Nanobody replacements against a Clostridium YopX family protein

The target was a YopX family protein from Clostridium, possibly a single domain of it. The site was a surface of strands and loops with a short helix alongside, mixing hydrophobic and charged side chains. The binder was a 125-residue nanobody.

Target sequence: MKAKDFTLKVVNEIEDNNFEILNFKPYMSYESFIGCILGGAEILRPTGITDVGGDMIYENYIIEVEELIGDKRKYKCIVQYNDSKARFEAKEIRKDMKYIHVFEILNSLCKLKIIGNIYQNPKLLK

Starting nanobody: EVQLLESGGGLVQPGGSLRLSCAASGRTSSIKNVGWFRQAPGKGREFVATIRKIDGSTYYGDSVKGRFTISRDNSKNTAYLQMNSLRAEDTAVYYCAAAGRYLIYEDDEEEYAYWGQGTQVTVSS

Structure prediction before any mutation:
Amino acid sequence: MKAKDFTLKVVNEIEDNNFEILNFKPYMSYESFIGCILGGAEILRPTGITDVGGDMIYENYIIEVEELIGDKRKYKCIVQYNDSKARFEAKEIRKDMKYIHVFEILNSLCKLKIIGNIYQNPKLLK
Amino acid sequence: EVQLLESGGGLVQPGGSLRLSCAASGRTSSIKNVGWFRQAPGKGREFVATIRKIDGSTYYGDSVKGRFTISRDNSKNTAYLQMNSLRAEDTAVYYCAAAGRYLIYEDDEEEYAYWGQGTQVTVSS
């Protein structure tokens, strides 16, 4: 794994509730990175797991999950890091109950497709 | 670290109105949801309302829907709970709560990392 393959996702608020997601690599300008951090920009952690299209899944991404066995349900999850357990989780977006998956296990059992993120696609949380 | 300070509690007659405020200080840019919970004597803590910072969307507990309105003023780092048509069963200690991550289970108190000290609301004739 080369240093250029580490991409940080930085959430930049252009104006009220209007976000863009910027890619920062380790070799990019220190001034640009510090400017974003001092402005309060969020940094999204990569999960190390790619979706069906080969795209890296990041923290606060919204994914569609398709089960490979059983009823083959399709549902939406938000991917978040659990600091106390030091792991990624996928939280089902649903109103009737709380359902949290260990993300690594979910990936082993299901097809995952990135469908958005919370910053640019907040409607998907409904 | 975030600190929350509630104000606006007090005694009010049935049918009356009250507005609670929750002023946030500290690392307020980290706050993603602000909400209110309440605890009546001898009961568990009940979800009242929450507002999401990212899109301003709101969610209410069934017992207060239509009577209470949550709002926020980002310039003052303050959330408000407007309580109308108050009833005796609304008597409780009201807690402001905030989360430093975006919530899916917005009515689950375990999702909220920061809590105020609470303000007493008493609805009595």

Numbering is sequential along each chain, with no antibody scheme. Every structure and binding effect here was computed, and none was measured. Replacements always refer to the nanobody, and the starting design served as the first lead.

1. D55I changed a CDR2 aspartate that only grazed target N17 and P122. The binder with D55I was predicted to underperform the current lead. It had no reliable pose, so the reason was unclear, but added hydrophobicity alone did not seem to help here.

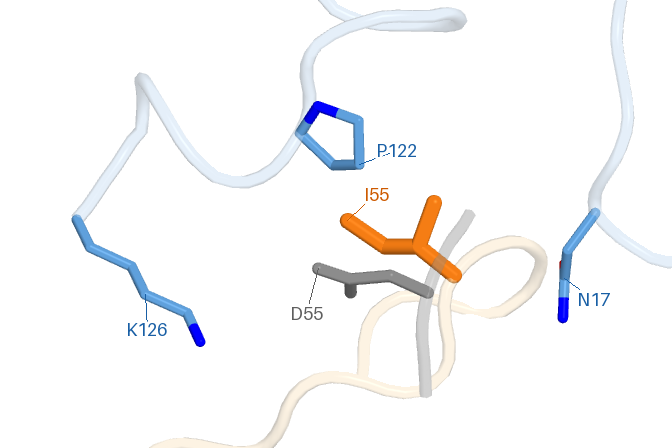
D55I near target N17, P122 and K126, with the old side chain gray, the new one orange and target residues blue. Here and below, any dashes link polar atoms that lie close in one sampled model; a bond that most other predictions lack is treated as absent in the text.

2. R101M replaced a CDR3 arginine that hydrogen-bonded to the backbone of target Y81 but sat close to target K91. For this variant, the interface was predicted to bind better, and it became the current lead. Methionine only brushed target Q80, Y81 and K91, so the gain probably came from removing repulsion between two positive charges.

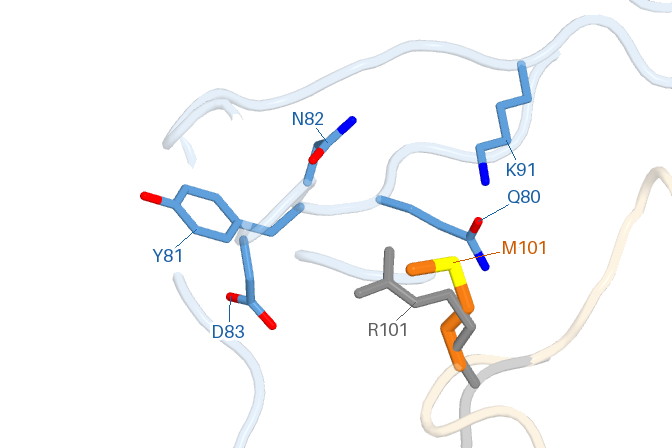
R101M with target Q80, Y81 and K91.

3. I104F put an aromatic ring in place of a CDR3 isoleucine that packed against target I78 and L125. Predicted binding worsened sharply. No dependable pose emerged, and my guess is that the ring was too bulky for the space.

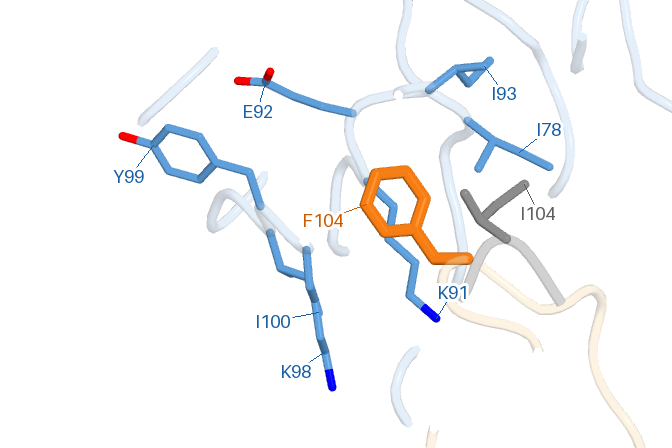
I104F laid onto the earlier design's pose, with target I78, K91 and I93.

4. Y105L and D108M came together in CDR3. The tyrosine lay against target K91, K98 and I100 and hydrogen-bonded to the backbone of E92 and Y99, while the aspartate formed a salt bridge with K98. Honestly, the double mutant looked like a big step backward in the prediction. Its placement was uncertain. Neither new side chain could make those polar interactions, though the blame could not be divided.

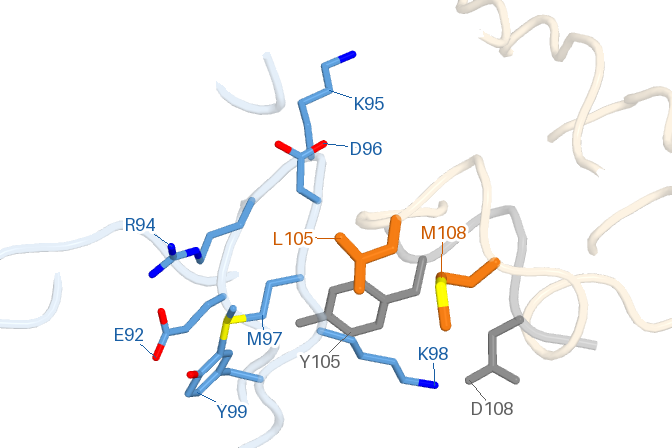
Y105L and D108M with target E92, K98 and Y99.

5. I104W swapped the isoleucine resting on target I78 and L125 for the largest aromatic side chain. Under I104W, the modelled interface became much weaker. As with phenylalanine, there was no trustworthy pose, which again suggested limited room.

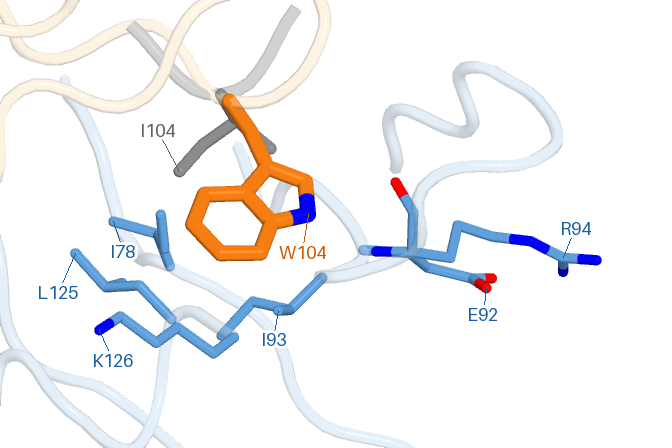
I104W with target I78, I93 and L125.

6. Y102W enlarged a CDR3 tyrosine that hydrogen-bonded to target E42, packed against E42, I118 and Y119, and bonded through its backbone to Q80. The predicted outcome was a loss of binding. Tryptophan kept most of this and added a hydrogen bond to Y119, but no longer packed on E42. The contacts did not clearly explain the loss.

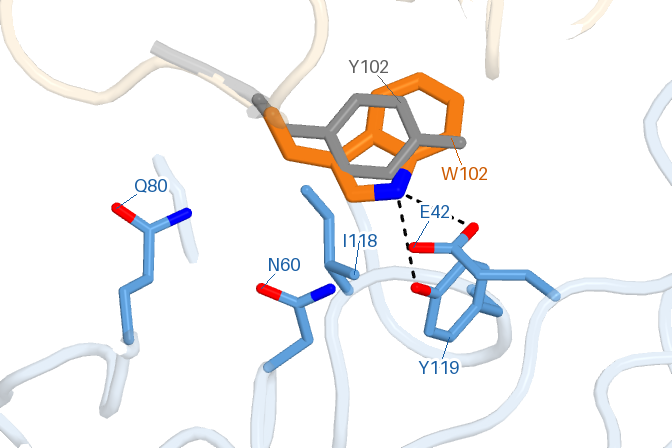
Y102W with target E42, Q80, I118 and Y119.

7. D55Y replaced the CDR2 aspartate, which now just skimmed target P122. The binder with D55Y was predicted to outbind the current lead and took its place. Tyrosine packed against target N17, F19, Y119 and P122, hydrogen-bonded to the backbone of N17 and Y119, and bonded to N17 through its own backbone. Elsewhere, binder M101 settled onto target Q80 and binder I104 onto K91, while binder K32 lost its salt bridge with E42. A flat ring with a polar tip probably supplied reach and hydrogen bonding that isoleucine could not.

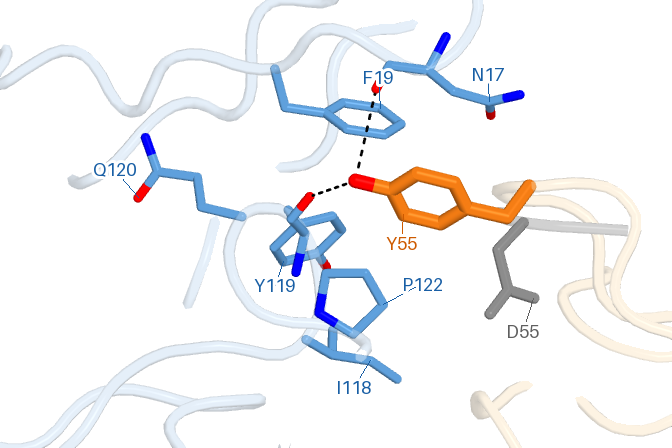
D55Y with target N17, F19, Y119 and P122.

8. Y105P removed the tyrosine that spanned target K91, K98 and I100 and bonded to the E92 and Y99 backbone. This variant was predicted to bind far worse. Proline packed only on K98. Despite a few new contacts elsewhere, binder I104 came off target I78 and K91, and binder D108 lost its salt bridge, suggesting that the loop had shifted.

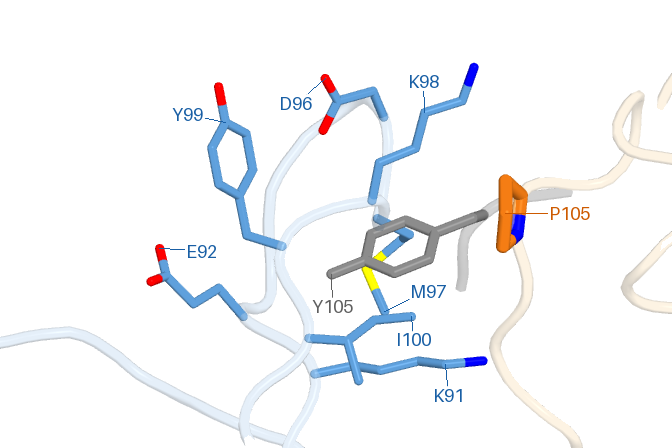
Y105P with target K91, E92, K98, Y99 and I100.

9. I54N made a CDR2 position polar where isoleucine had packed against target F19, I118 and Y119. Computed binding fell steeply. The variant could not be placed with confidence, but asparagine was plausibly a poor partner for that hydrophobic cluster.

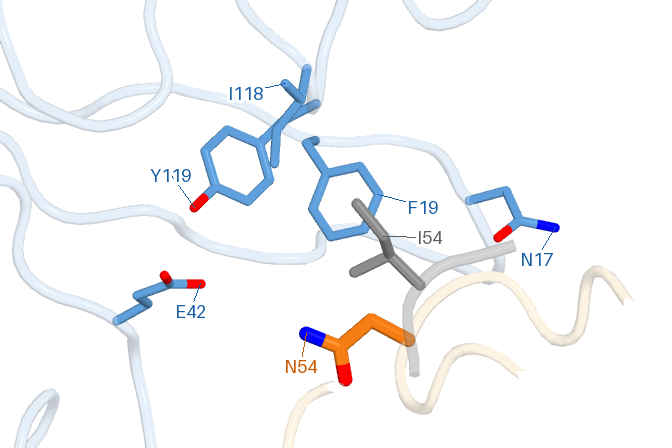
I54N with target F19, I118 and Y119.

10. I104V trimmed one carbon from the isoleucine, which by now touched target I78, K91 and I93. The mutant looked like a wash in the prediction, so isoleucine stayed. Valine kept only the I78 contact. Given the aromatic results, a compact aliphatic group against I78 seemed to be enough.

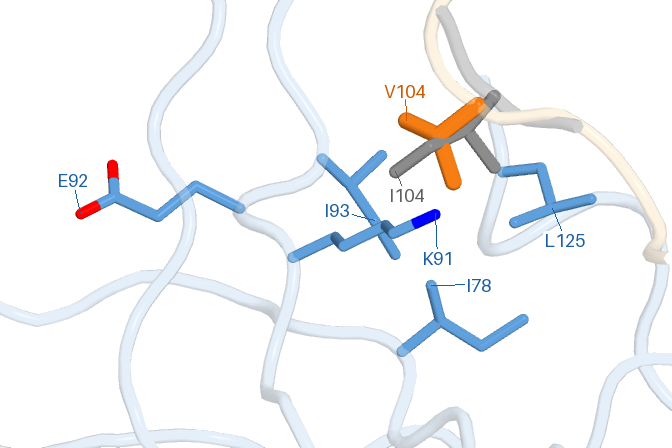
I104V with target I78, K91 and I93.

11. Y55D and L103V were paired. The tyrosine engaged target N17, F19, Y119 and P122, whereas the CDR3 leucine had no lasting target contact. The modelled interface became weaker. Aspartate only grazed N17 and P122, and valine made no steady contact. Binder K32 regained its salt bridge and binder Y102 met target N60, but binder E111 lost its bridge to K98. Trial 7 pointed to the missing tyrosine as the likely cause, although L103V was never tested alone.

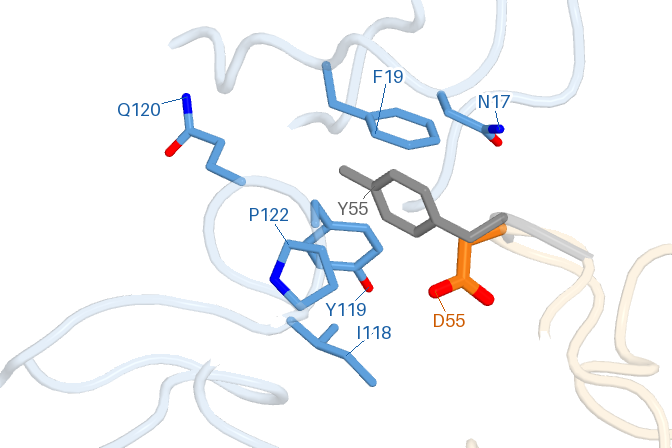
Y55D with target N17, F19, Y119 and P122.

12. Y102L took the ring and hydroxyl from the position contacting target E42, Q80, I118 and Y119. The result was a large predicted loss of binding. Leucine kept the backbone bond to Q80 and packed on I118 and L125, but lost E42 and Y119, and binder I104 left K91. The K32 salt bridge returned. Since tryptophan had cost less, a ring able to hydrogen-bond to E42 probably mattered.

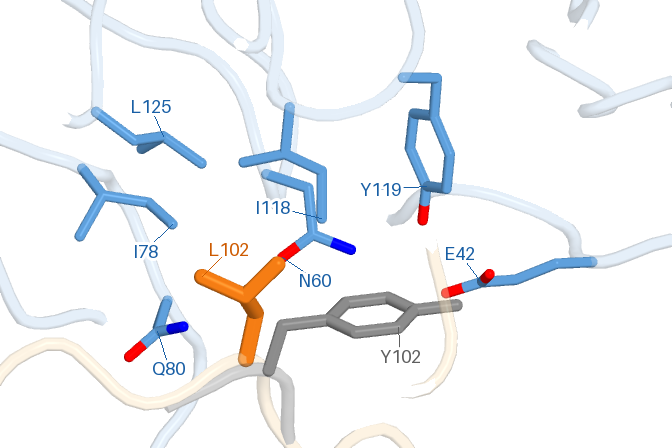
Y102L with target E42, Q80, I118, Y119 and L125.

13. Y105K introduced a positive charge where tyrosine lay on target K91, K98 and I100 and bonded to the nearby backbone. The variant was predicted to fall short of the current lead. Lysine packed on target M97 and K98 without those hydrogen bonds, and binder I104 lost K91. Its long chain may have preserved some packing, though its charge likely sat poorly among lysines.

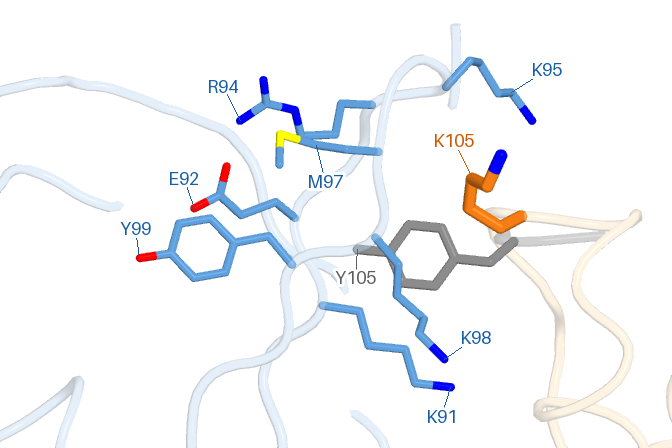
Y105K with target K91, E92, M97 and K98.

14. S29F and M101N changed a CDR1 serine with no steady target contact and the methionine resting on target Q80. The pair was predicted to bind better and became the current lead. Phenylalanine also made no steady contact. Asparagine packed on Q80 and restored the hydrogen bond to the Y81 backbone, without arginine's charge. That was a plausible explanation, but the two replacements were not separated.

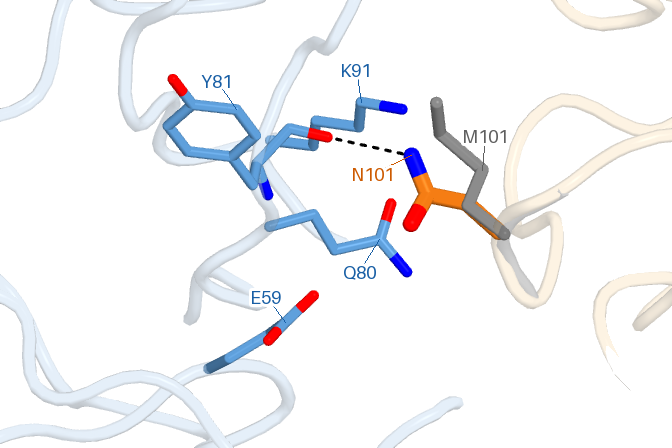
M101N with target E59, Q80, Y81 and K91.

15. D108G and E110T removed two CDR3 carboxylates, both salt-bridged to target K98, with the aspartate also packing against it. Predicted binding worsened greatly. Glycine hardly reached K98, and threonine had no stable contact. Losing charge pairing was the likely cause, perhaps along with extra flexibility from glycine, but their shares were unknown.

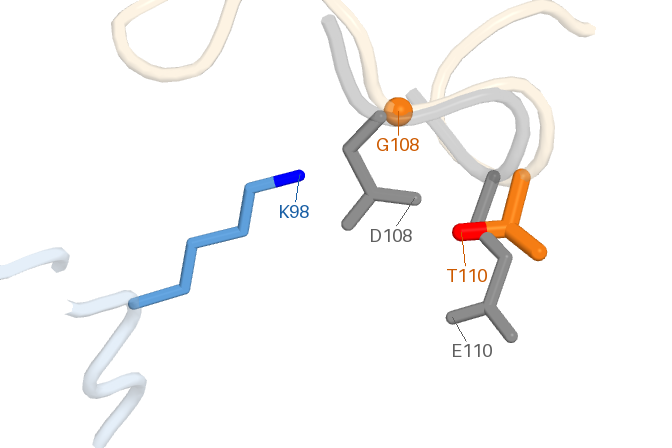
D108G and E110T with target K98.

16. R52K and I54H altered CDR2, where the arginine brushed target L125 and the isoleucine sat on F19, I118 and Y119. This mutant looked like a major setback in the model. Lysine made no steady contact, and histidine kept F19 and Y119 but lost I118. That fitted the dislike of polarity suggested by I54N, though R52K may have contributed.

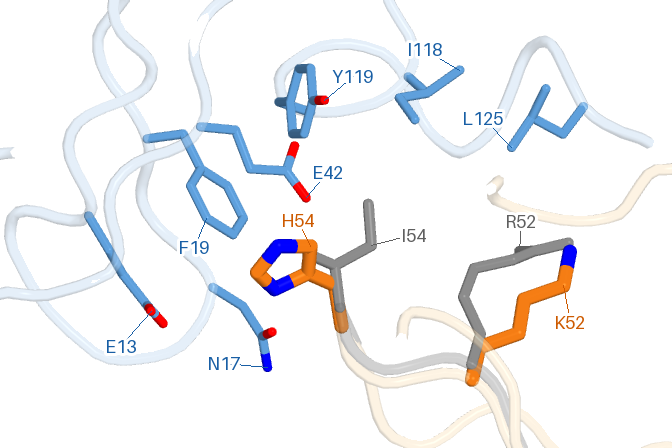
R52K and I54H with target F19, I118, Y119 and L125.

17. N101L replaced the asparagine that packed on target Q80 and bonded to the Y81 backbone. The computed interface became far weaker. Leucine only grazed target E59, Q80 and Y81. It could not donate the hydrogen bond, and its branching may have fitted less easily than flexible methionine.

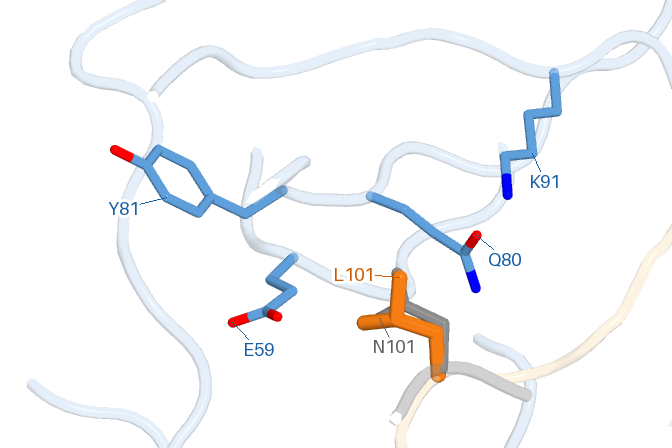
N101L with target E59, Q80, Y81 and K91.

The best design overall came from trial 14 and carried S29F, D55Y and R101N, the last by way of methionine. It had a confidently modelled interface and was predicted to bind far better than the start.

Final nanobody: EVQLLESGGGLVQPGGSLRLSCAASGRTFSIKNVGWFRQAPGKGREFVATIRKIYGSTYYGDSVKGRFTISRDNSKNTAYLQMNSLRAEDTAVYYCAAAGNYLIYEDDEEEYAYWGQGTQVTVSS

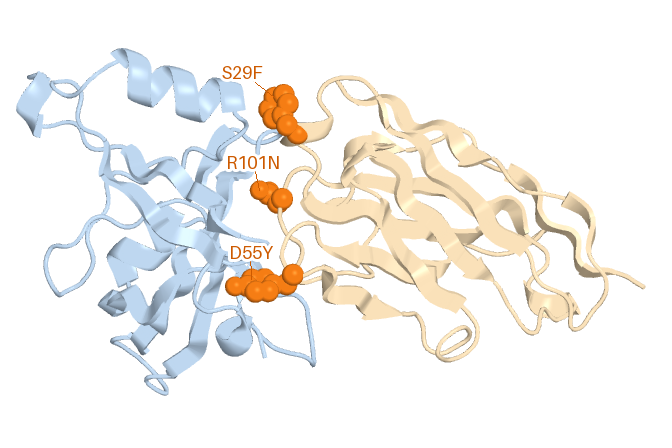
The final complex, with the target pale blue, the binder pale orange and side chains that differ from the start as orange spheres.

In CDR2, the predictions favored isoleucine at binder position 54 against target F19, I118 and Y119, and tyrosine at 55 to cover the adjoining patch and bond to its backbone. In CDR3, they favored a neutral hydrogen-bond donor at 101 beside target Y81, tyrosine at 102 reaching E42, and isoleucine or valine at 104 against I78. They also favored tyrosine at 105, lying across target K91, K98 and I100, with acidic residues at 108, 110 and 111 to meet K98 and K91. The role of binder F29 remained unresolved.

They argued against polar side chains at 54, isoleucine or aspartate at 55, leucine at 101, aromatics at 104, replacing the tyrosines at 102 and 105, stripping the acidic cluster, and placing positive charge near the target's lysines.